# Fitting a nanobody to a Pseudomonas DUF1652 protein

A surface that mixes oily, polar and charged groups poses a chemical problem: covering hydrocarbon is favorable, but covering a polar group costs it its hydrogen bonds to water. The mostly helical site on our target, a DUF1652 domain-containing protein from Pseudomonas, is such a surface. The binder is a nanobody (VHH) with three binding loops, CDR1 to CDR3. Every structure and binding outcome here is computed rather than measured.

Target sequence: MFLSALELRNIVESSFLPKRCQCTLSPDLSMTVKVYSDNETDHLDLCVTGIDAHRLNGCREINHLIAELRTDLEHKTHSQLLSPKSKAH

Starting nanobody: EVQLVESGGGLVQAGGSLRLSCAASGRTSSILIVGWFRQAPGKERTFVARILLILDDTYYADSVKGRFTISRDNAKNTVYLQMNSLKPEDTAIYYCAAILLDAPTLEYQYWGQGTQVTVSS

Co-folded model of the target and the binder:
Amino acid sequence: MFLSALELRNIVESSFLPKRCQCTLSPDLSMTVKVYSDNETDHLDLCVTGIDAHRLNGCREINHLIAELRTDLEHKTHSQLLSPKSKAH
Amino acid sequence: EVQLVESGGGLVQAGGSLRLSCAASGRTSSILIVGWFRQAPGKERTFVARILLILDDTYYADSVKGRFTISRDNAKNTVYLQMNSLKPEDTAIYYCAAILLDAPTLEYQYWGQGTQVTVSS
């Protein structure tokens, strides 16, 4: 791991600002990312578990994860919720 | 531990351009994100743009998209806000702010003194 758990969490969470994001990392390097709705404090727009953080040791790997999560967020929002607002990155 | 100093503000006519600079000193390698905020007289401070430095990832408020561009020069530890097609509504004190990589919460910890931008009609 190039980054500490706190540092990796801050990078992942900050990539979704202003949306609230919670990133947790278990001791076995399994990561969970929750992205909350803009309009509802406890409503989840996305919850991805089982992310293998072992390989998140550089900007390229982290960028790929973020891009994948943003794609999942768009699919989840499109298929599960009707939202009049576009998501910003 | 981090100091931020804004510069580049001034008086400009509507339709004009300005480039603001946010020069960082201190623990600059620890900066995760730099944001620009603005505060008009009698109003609350509002978000303008931010850059997530490690990923080169940018995000803009709707009111400035397409007109403002945030960028950085790592060699100078400086973040820029290029402001084009300026409107009188853009008149405000502009602040830059930073969140560190190891911040215990994702809140802007360090703030510059602000630089005045005045857009005349």

Numbering runs sequentially along each chain and follows no antibody scheme. Each round alters the parent sequence, meaning the best design so far. Substitutions are always in the binder, and target residues are marked as such.

## The loops along the target's N10–S15 stretch

Problem 1. Binder L52 in CDR2 rests against target S14 and S15, and the backbone of A103 in CDR3 hydrogen-bonds to target N10. What do L52→Q and A103→S do?

Solution. Predicted affinity is higher, and both substitutions enter the parent sequence. Q52 hydrogen-bonds to target S14, S15 and the backbone of I11, while S103 keeps the existing backbone bond. An amide probably suits the target's hydroxyls better than leucine does, though neither substitution is tested alone.

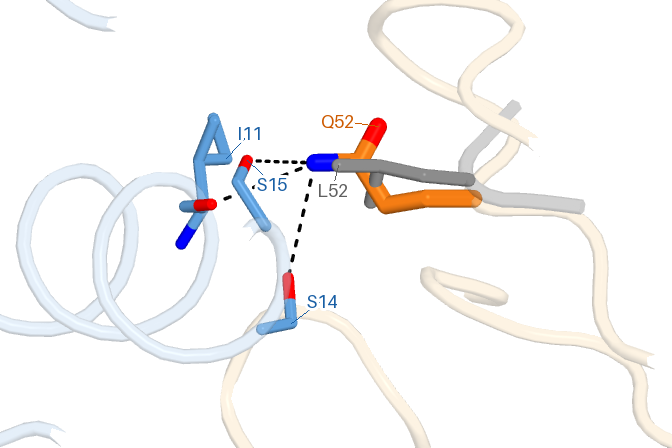
L52→Q beside target I11, S14 and S15, with the old side chain gray, the new one orange and target residues blue. The close-ups each come from a single predicted structure, whose polar contacts are dashed; some don't hold up in repeat predictions, and the text doesn't count them.

Problem 2. Y59 lies against target P18, L101 covers target E7 and I11, and P104 grazes target R9. How does the combination Y59→R, L101→N and P104→W fare?

Solution. It is predicted to bind far worse. R59 gives up target P18, N101 loses target I11, and L55 slips off target C59. W104 reaches target L6 and forms a backbone hydrogen bond to target R9, which apparently cannot offset the lost nonpolar contact.

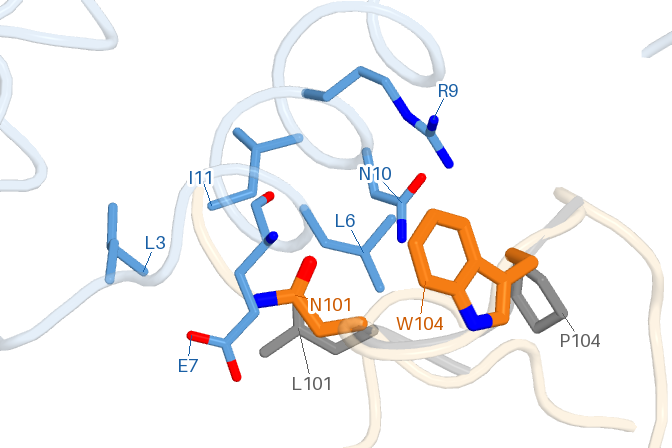
L101→N and P104→W near target L6, E7, R9, N10 and I11.

Problem 3. L32 contacts target N10 and I11, I33 meets target S14, and L55 sits among target I11, C59, I62 and N63. What follows from L32→E, I33→A and L55→F?

Solution. The variant is expected to be a much weaker binder. Its placement on the target is too uncertain to read contacts from. Burying a charge beside target I11 could be costly, but any of the substitutions may be responsible.

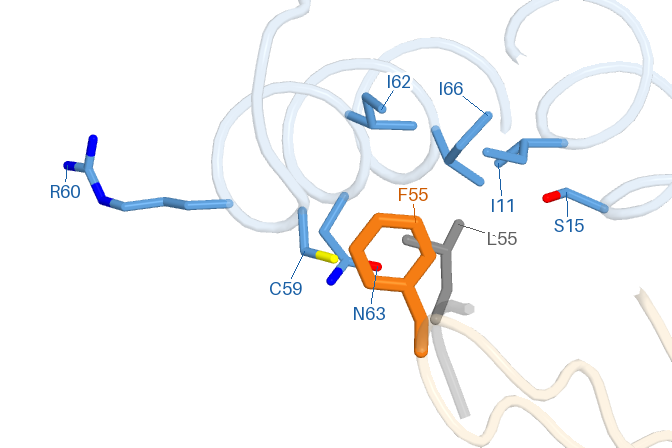
L55→F, with the variant overlaid on the earlier design's pose, near target I11, C59, I62 and N63.

Problem 4. In CDR3, L100 only skims target N10, whereas L106 lies across target N10, E13 and S14. What happens with L100→E and L106→A?

Solution. Predicted affinity is lower. E100 remains peripheral, A106 makes only glancing contact with target E13 and L17, and Q52 loses its hydrogen bond to target S14. Alanine is probably too short to cover the helix, although the added charge may also matter.

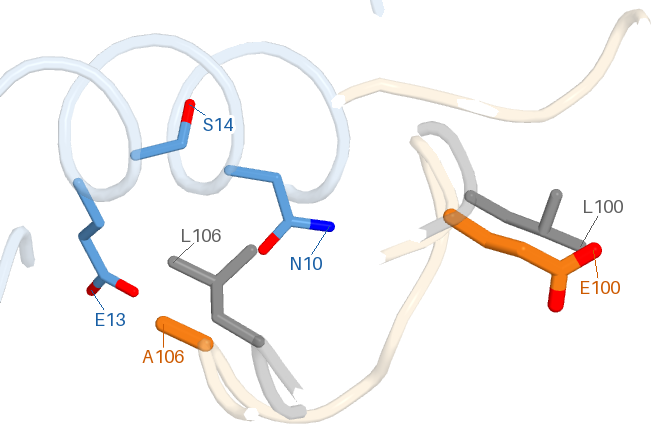
L106→A and L100→E beside target N10, E13 and S14.

Problem 5. With L106 still on target N10, E13 and S14, what does L106→I do alone?

Solution. It is predicted to boost binding and is carried forward. I106 contacts target N10, S14 and L17, while in CDR1, L32 gains target S14 and I33 gains target L17. Isoleucine is the same size as leucine but branches closer to the backbone, so the gain likely comes from shape.

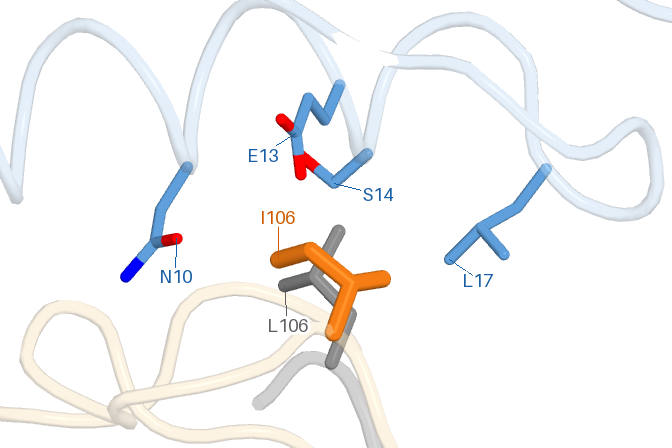
L106→I beside target N10, E13, S14 and L17.

Problem 6. L32 now touches target N10, I11 and S14. How does L32→F affect the design?

Solution. Predicted affinity is much lower. F32 touches the same residues, but I33 loses target S14 and L17, and a hydrogen bond from R50 moves from the backbone of target S15 to that of S14. The ring seems to displace its neighbors.

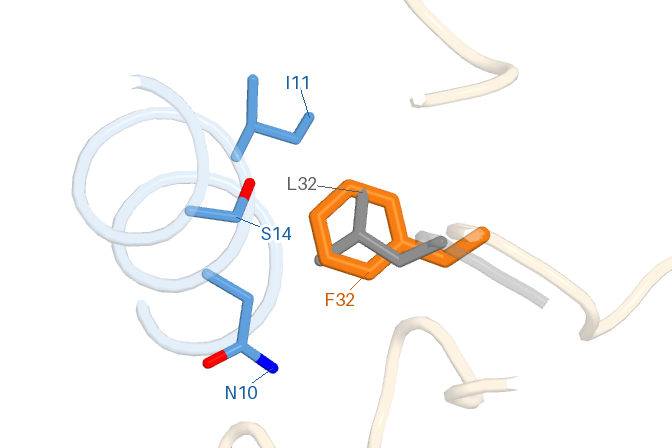
L32→F against target N10, I11 and S14.

## CDR2 and the target's C59–R70 stretch

Problem 7. Binder I54 contacts only target I11. What is the effect of I54→F?

Solution. Predicted affinity is about the same, so the parent sequence keeps I54. The ring extends to target L3, C59 and I62 as well as I11, while L32 loses target S14. Gains and losses may cancel, so wider contact need not mean stronger predicted binding.

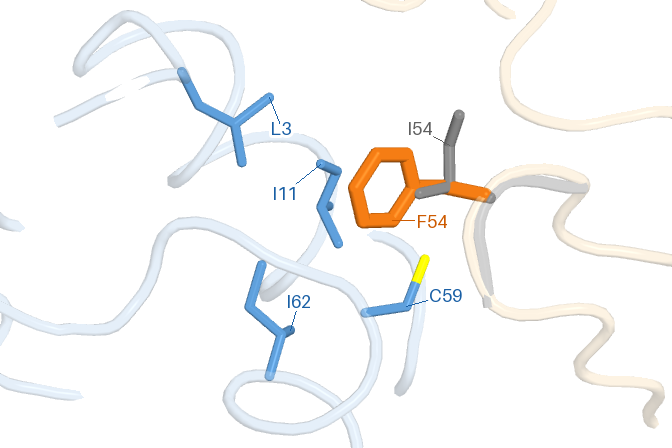
I54→F among target L3, I11, C59 and I62.

Problem 8. Next door, L55 nestles among target I11, C59, I62 and N63. What does L55→F do by itself?

Solution. The design is predicted to bind worse. F55 gains target I66 but leaves I11, and R50 loses its bond to the backbone of target S15. Leucine may bridge the two helical stretches better than a flat ring can.

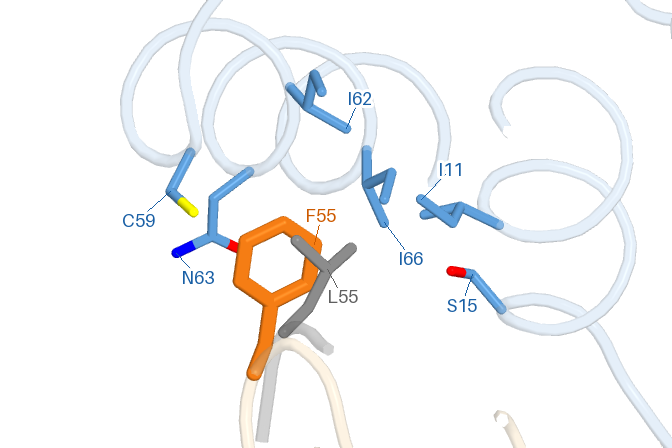
L55→F among target I11, C59, I62, N63 and I66.

Problem 9. R50 hydrogen-bonds to the backbone of target S15 and L17, close to the like charge of target R70. S103 bonds through its backbone to target N10, and P104 brushes target L6. What comes of R50→D, S103→G and P104→E?

Solution. Together they are predicted to diminish binding. G103 keeps its bond and the E104 backbone bonds to target R9, but D50 has no lasting contact and CDR1 loses target S14 and L17. Arginine's reach and hydrogen bonds may be worth more than relief from charge repulsion.

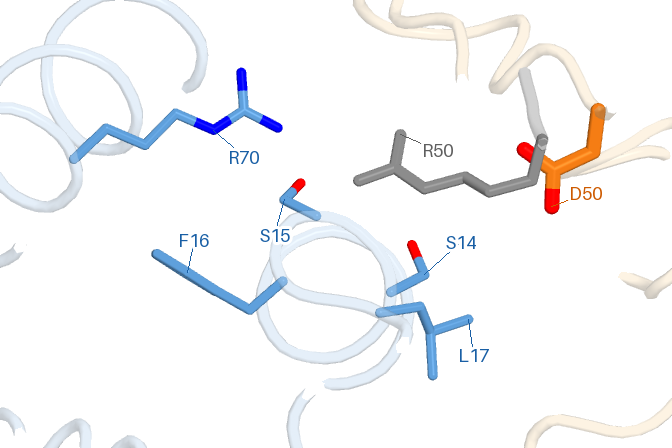
R50→D near target S15, L17 and R70.

Problem 10. L55 links target I11 with target C59, I62 and N63. What does the substitution L55→A bring?

Solution. A far weaker binder is expected. A55 merely grazes target S15, N63 and I66, and CDR1 loses some contact too. A methyl group probably leaves unfilled the largely nonpolar space that leucine occupies.

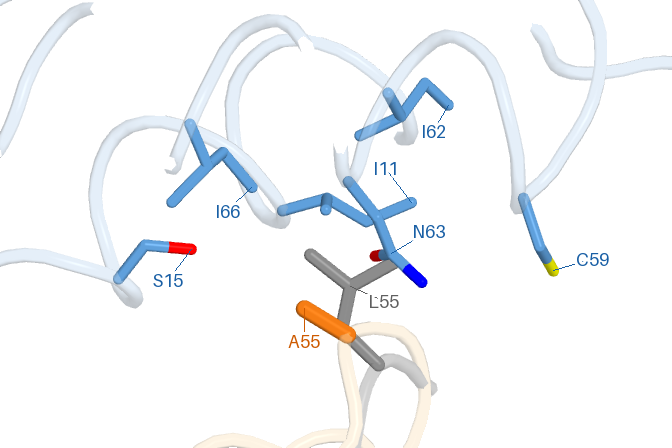
L55→A near target I11, S15, C59, I62, N63 and I66.

## CDR2 and the target's S15–P18 stretch

Problem 11. Y59 leans on target P18, while L100 and P104 lightly touch target N10 and L6, respectively. How do Y59→L, L100→I and P104→D fare?

Solution. This variant is predicted to bind much worse. None of the new side chains makes more than faint contact, and Q52 loses its bonds to target I11 and S14. Aromatic rings often stack well on proline, so removing tyrosine may contribute, alongside the disturbance at Q52.

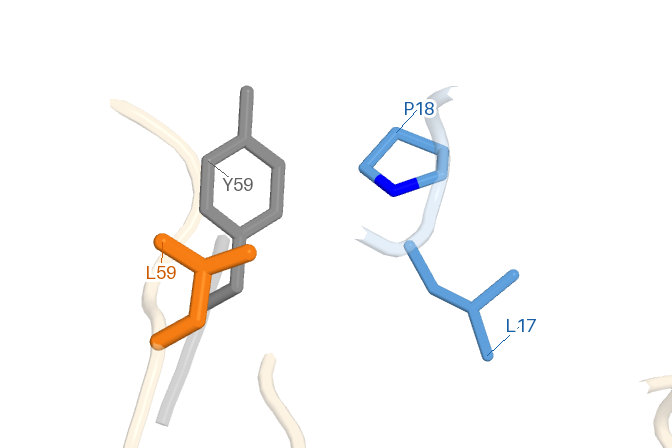
Y59→L beside target L17 and P18.

Problem 12. Q52 hydrogen-bonds to target I11, S14 and S15, I54 touches target I11, and D57 forms a salt bridge with target R70. What do Q52→L, I54→F and D57→E do?

Solution. They are predicted to diminish binding sharply. E57 retains the salt bridge and F54 spreads over target M1, I11, C59 and I62, but L52 simply rests on target S15. Since I54→F alone is neutral, the lost glutamine bonds are the likeliest cause, though E57 may contribute.

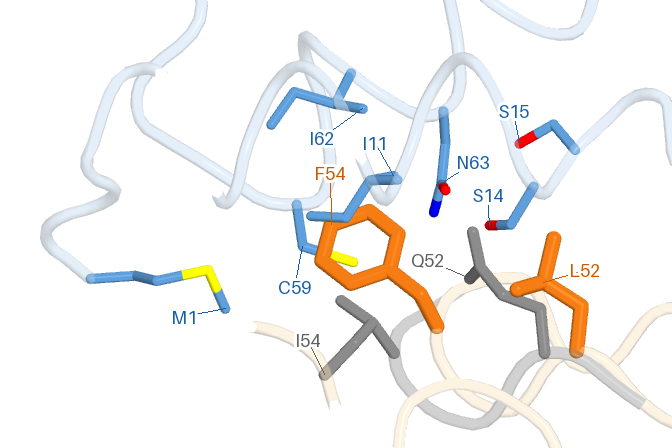
I54→F and Q52→L near target M1, I11, S14, S15, C59 and I62.

Problem 13. L55 sits on target I11, C59, I62 and N63, S103 bonds to target N10, and Y108 just reaches target L17. What results from L55→F, S103→V and Y108→T?

Solution. Predicted affinity is far lower. V103 keeps the backbone bond, T108 makes no stable contact, and F55 and Q52 both lose their hold on target I11. The drop exceeds that for L55→F alone, suggesting that the CDR3 substitutions add a cost.

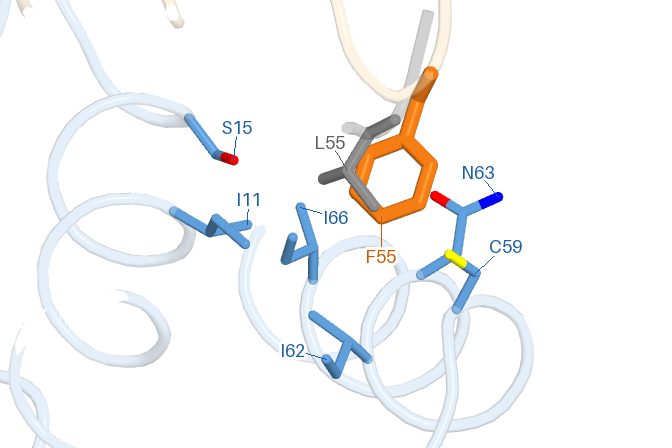
L55→F near target I11, S15, C59, I62 and N63.

Problem 14. R50 bonds to the backbone of target S15 and L17, and I54 meets target I11. What happens after R50→L and I54→W?

Solution. The result is expected to be a much weaker binder. W54 covers target I11, C59 and I62 and hydrogen-bonds to target N63. However, L50 only leans on target L17, and Q52 loses its bond to target I11. Backbone groups left without partners, crowding by tryptophan, or both could explain the loss.

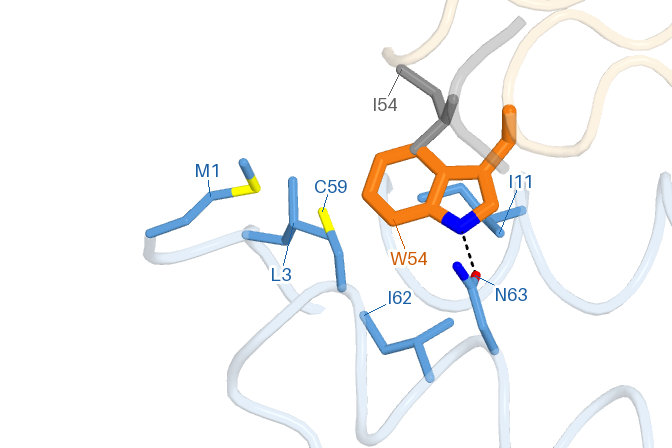
I54→W among target I11, C59, I62 and N63.

Problem 15. D57 pairs with target R70, and Y59 covers target P18. How do D57→L and Y59→L change things?

Solution. The pair is predicted to diminish binding. L59 still contacts target P18, but L57 trades the salt bridge for contact with target S15, and CDR1 loses target S14 and L17. Depriving target R70 of its countercharge is a plausible cost.

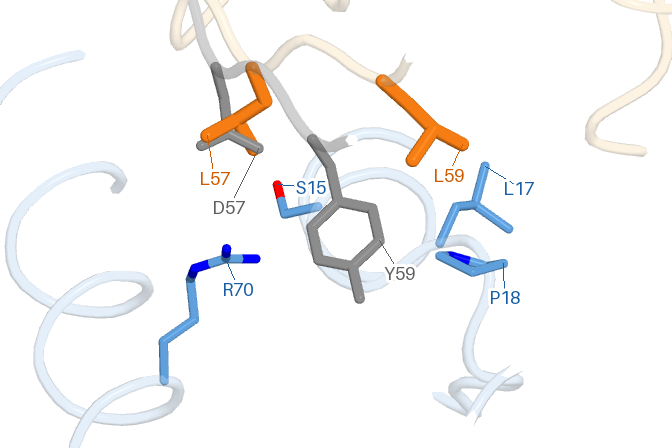
D57→L and Y59→L near target S15, L17, P18 and R70.

## Around the target's N-terminal end

Problem 16. I33 touches target S14 and L17, I54 touches target I11, and T105 has no consistent target contact. What do I33→V, I54→F and T105→S do together?

Solution. The design is predicted to bind better and becomes the parent sequence. F54 covers target M1, L3, I11, C59 and I62, V33 keeps target L17, and S105 still has no regular partner. R50 and Q52 settle against target L17 and S14, respectively. Because I54→F alone is neutral, one or both smaller side chains may help the loops accommodate the ring.

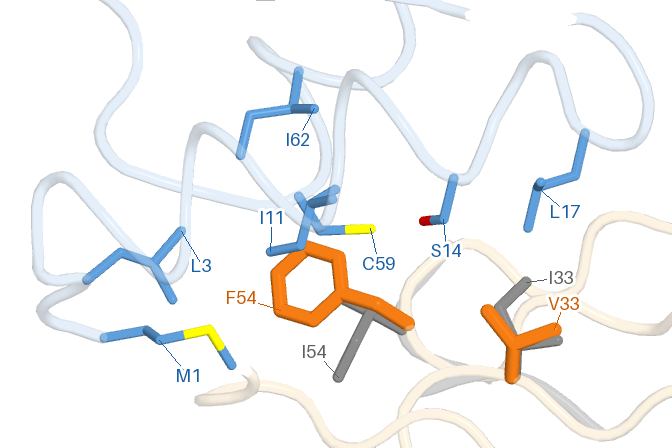
I54→F and I33→V near target M1, L3, I11, S14, L17, C59 and I62.

Problem 17. F54 now spans target M1, L3, I11, C59 and I62, while L101 lies on target E7 and I11. What follows from F54→W and L101→W?

Solution. Predicted affinity is lower. W101 preserves leucine's contacts, but W54 loses target I62, and L55 loses target I11 and I62. The added bulk probably pushes L55 out of place, though the roles of the two tryptophans cannot be separated.

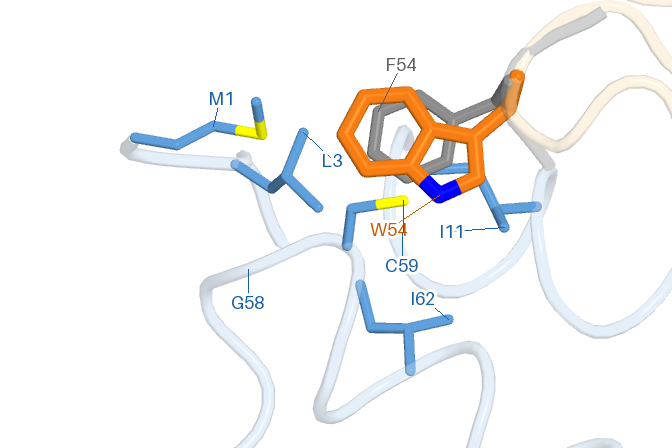
F54→W among target M1, L3, I11, C59 and I62.

Problem 18. L101 contacts target E7 and I11, and its backbone bonds to target N10. What does L101→K do?

Solution. Predicted binding is essentially unchanged, and the parent sequence keeps leucine. K101 retains only the backbone bond, forming no salt bridge with target E7, and Q52 loses target S14. The contacts do not explain why these losses cost so little.

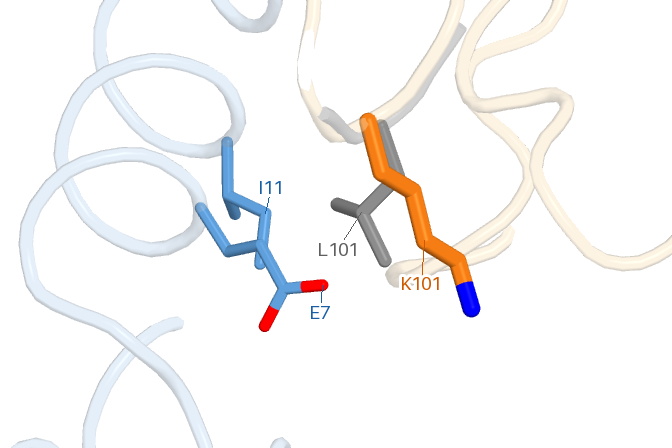
L101→K beside target E7 and I11.

## The whole interface

The best design comes from round 16 and is predicted to bind far better than the start, with a confidently modelled interface. It carries I33→V, L52→Q, I54→F, A103→S, T105→S and L106→I.

Final nanobody: EVQLVESGGGLVQAGGSLRLSCAASGRTSSILVVGWFRQAPGKERTFVARIQLFLDDTYYADSVKGRFTISRDNAKNTVYLQMNSLKPEDTAIYYCAAILLDSPSIEYQYWGQGTQVTVSS

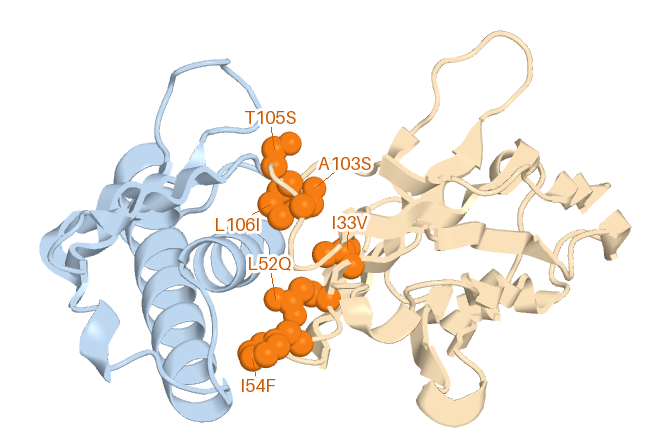
The final complex, with the target pale blue, the binder pale orange and side chains that differ from the start as orange spheres.

The predictions favor a CDR2 that gives the target's polar groups partners: glutamine at 52 for target S14 and S15, arginine at 50 for the nearby target backbone, and aspartate at 57 for target R70. They also favor tyrosine at 59, which joins framework F47 against target P18. These preferences are inferred from combined substitutions.

Single substitutions point to medium, branched side chains elsewhere: leucine at 55 between target I11 and I62, leucine at 32 on target N10 and I11, and isoleucine at 106 near target S14 and L17. Phenylalanine at 54 fits the nonpolar patch around target L3, but brings a predicted gain only alongside V33 and S105. Positions 101 and 103 hold target N10 through their backbones, a contact that survives varied side chains.

The predictions argue against phenylalanine at 32 or 55, alanine at 55 and, less directly, tryptophan at 54 or alanine at 106. They also disfavor designs that trade the hydrogen bonds or salt bridge at 50, 52 and 57 for hydrophobic contact.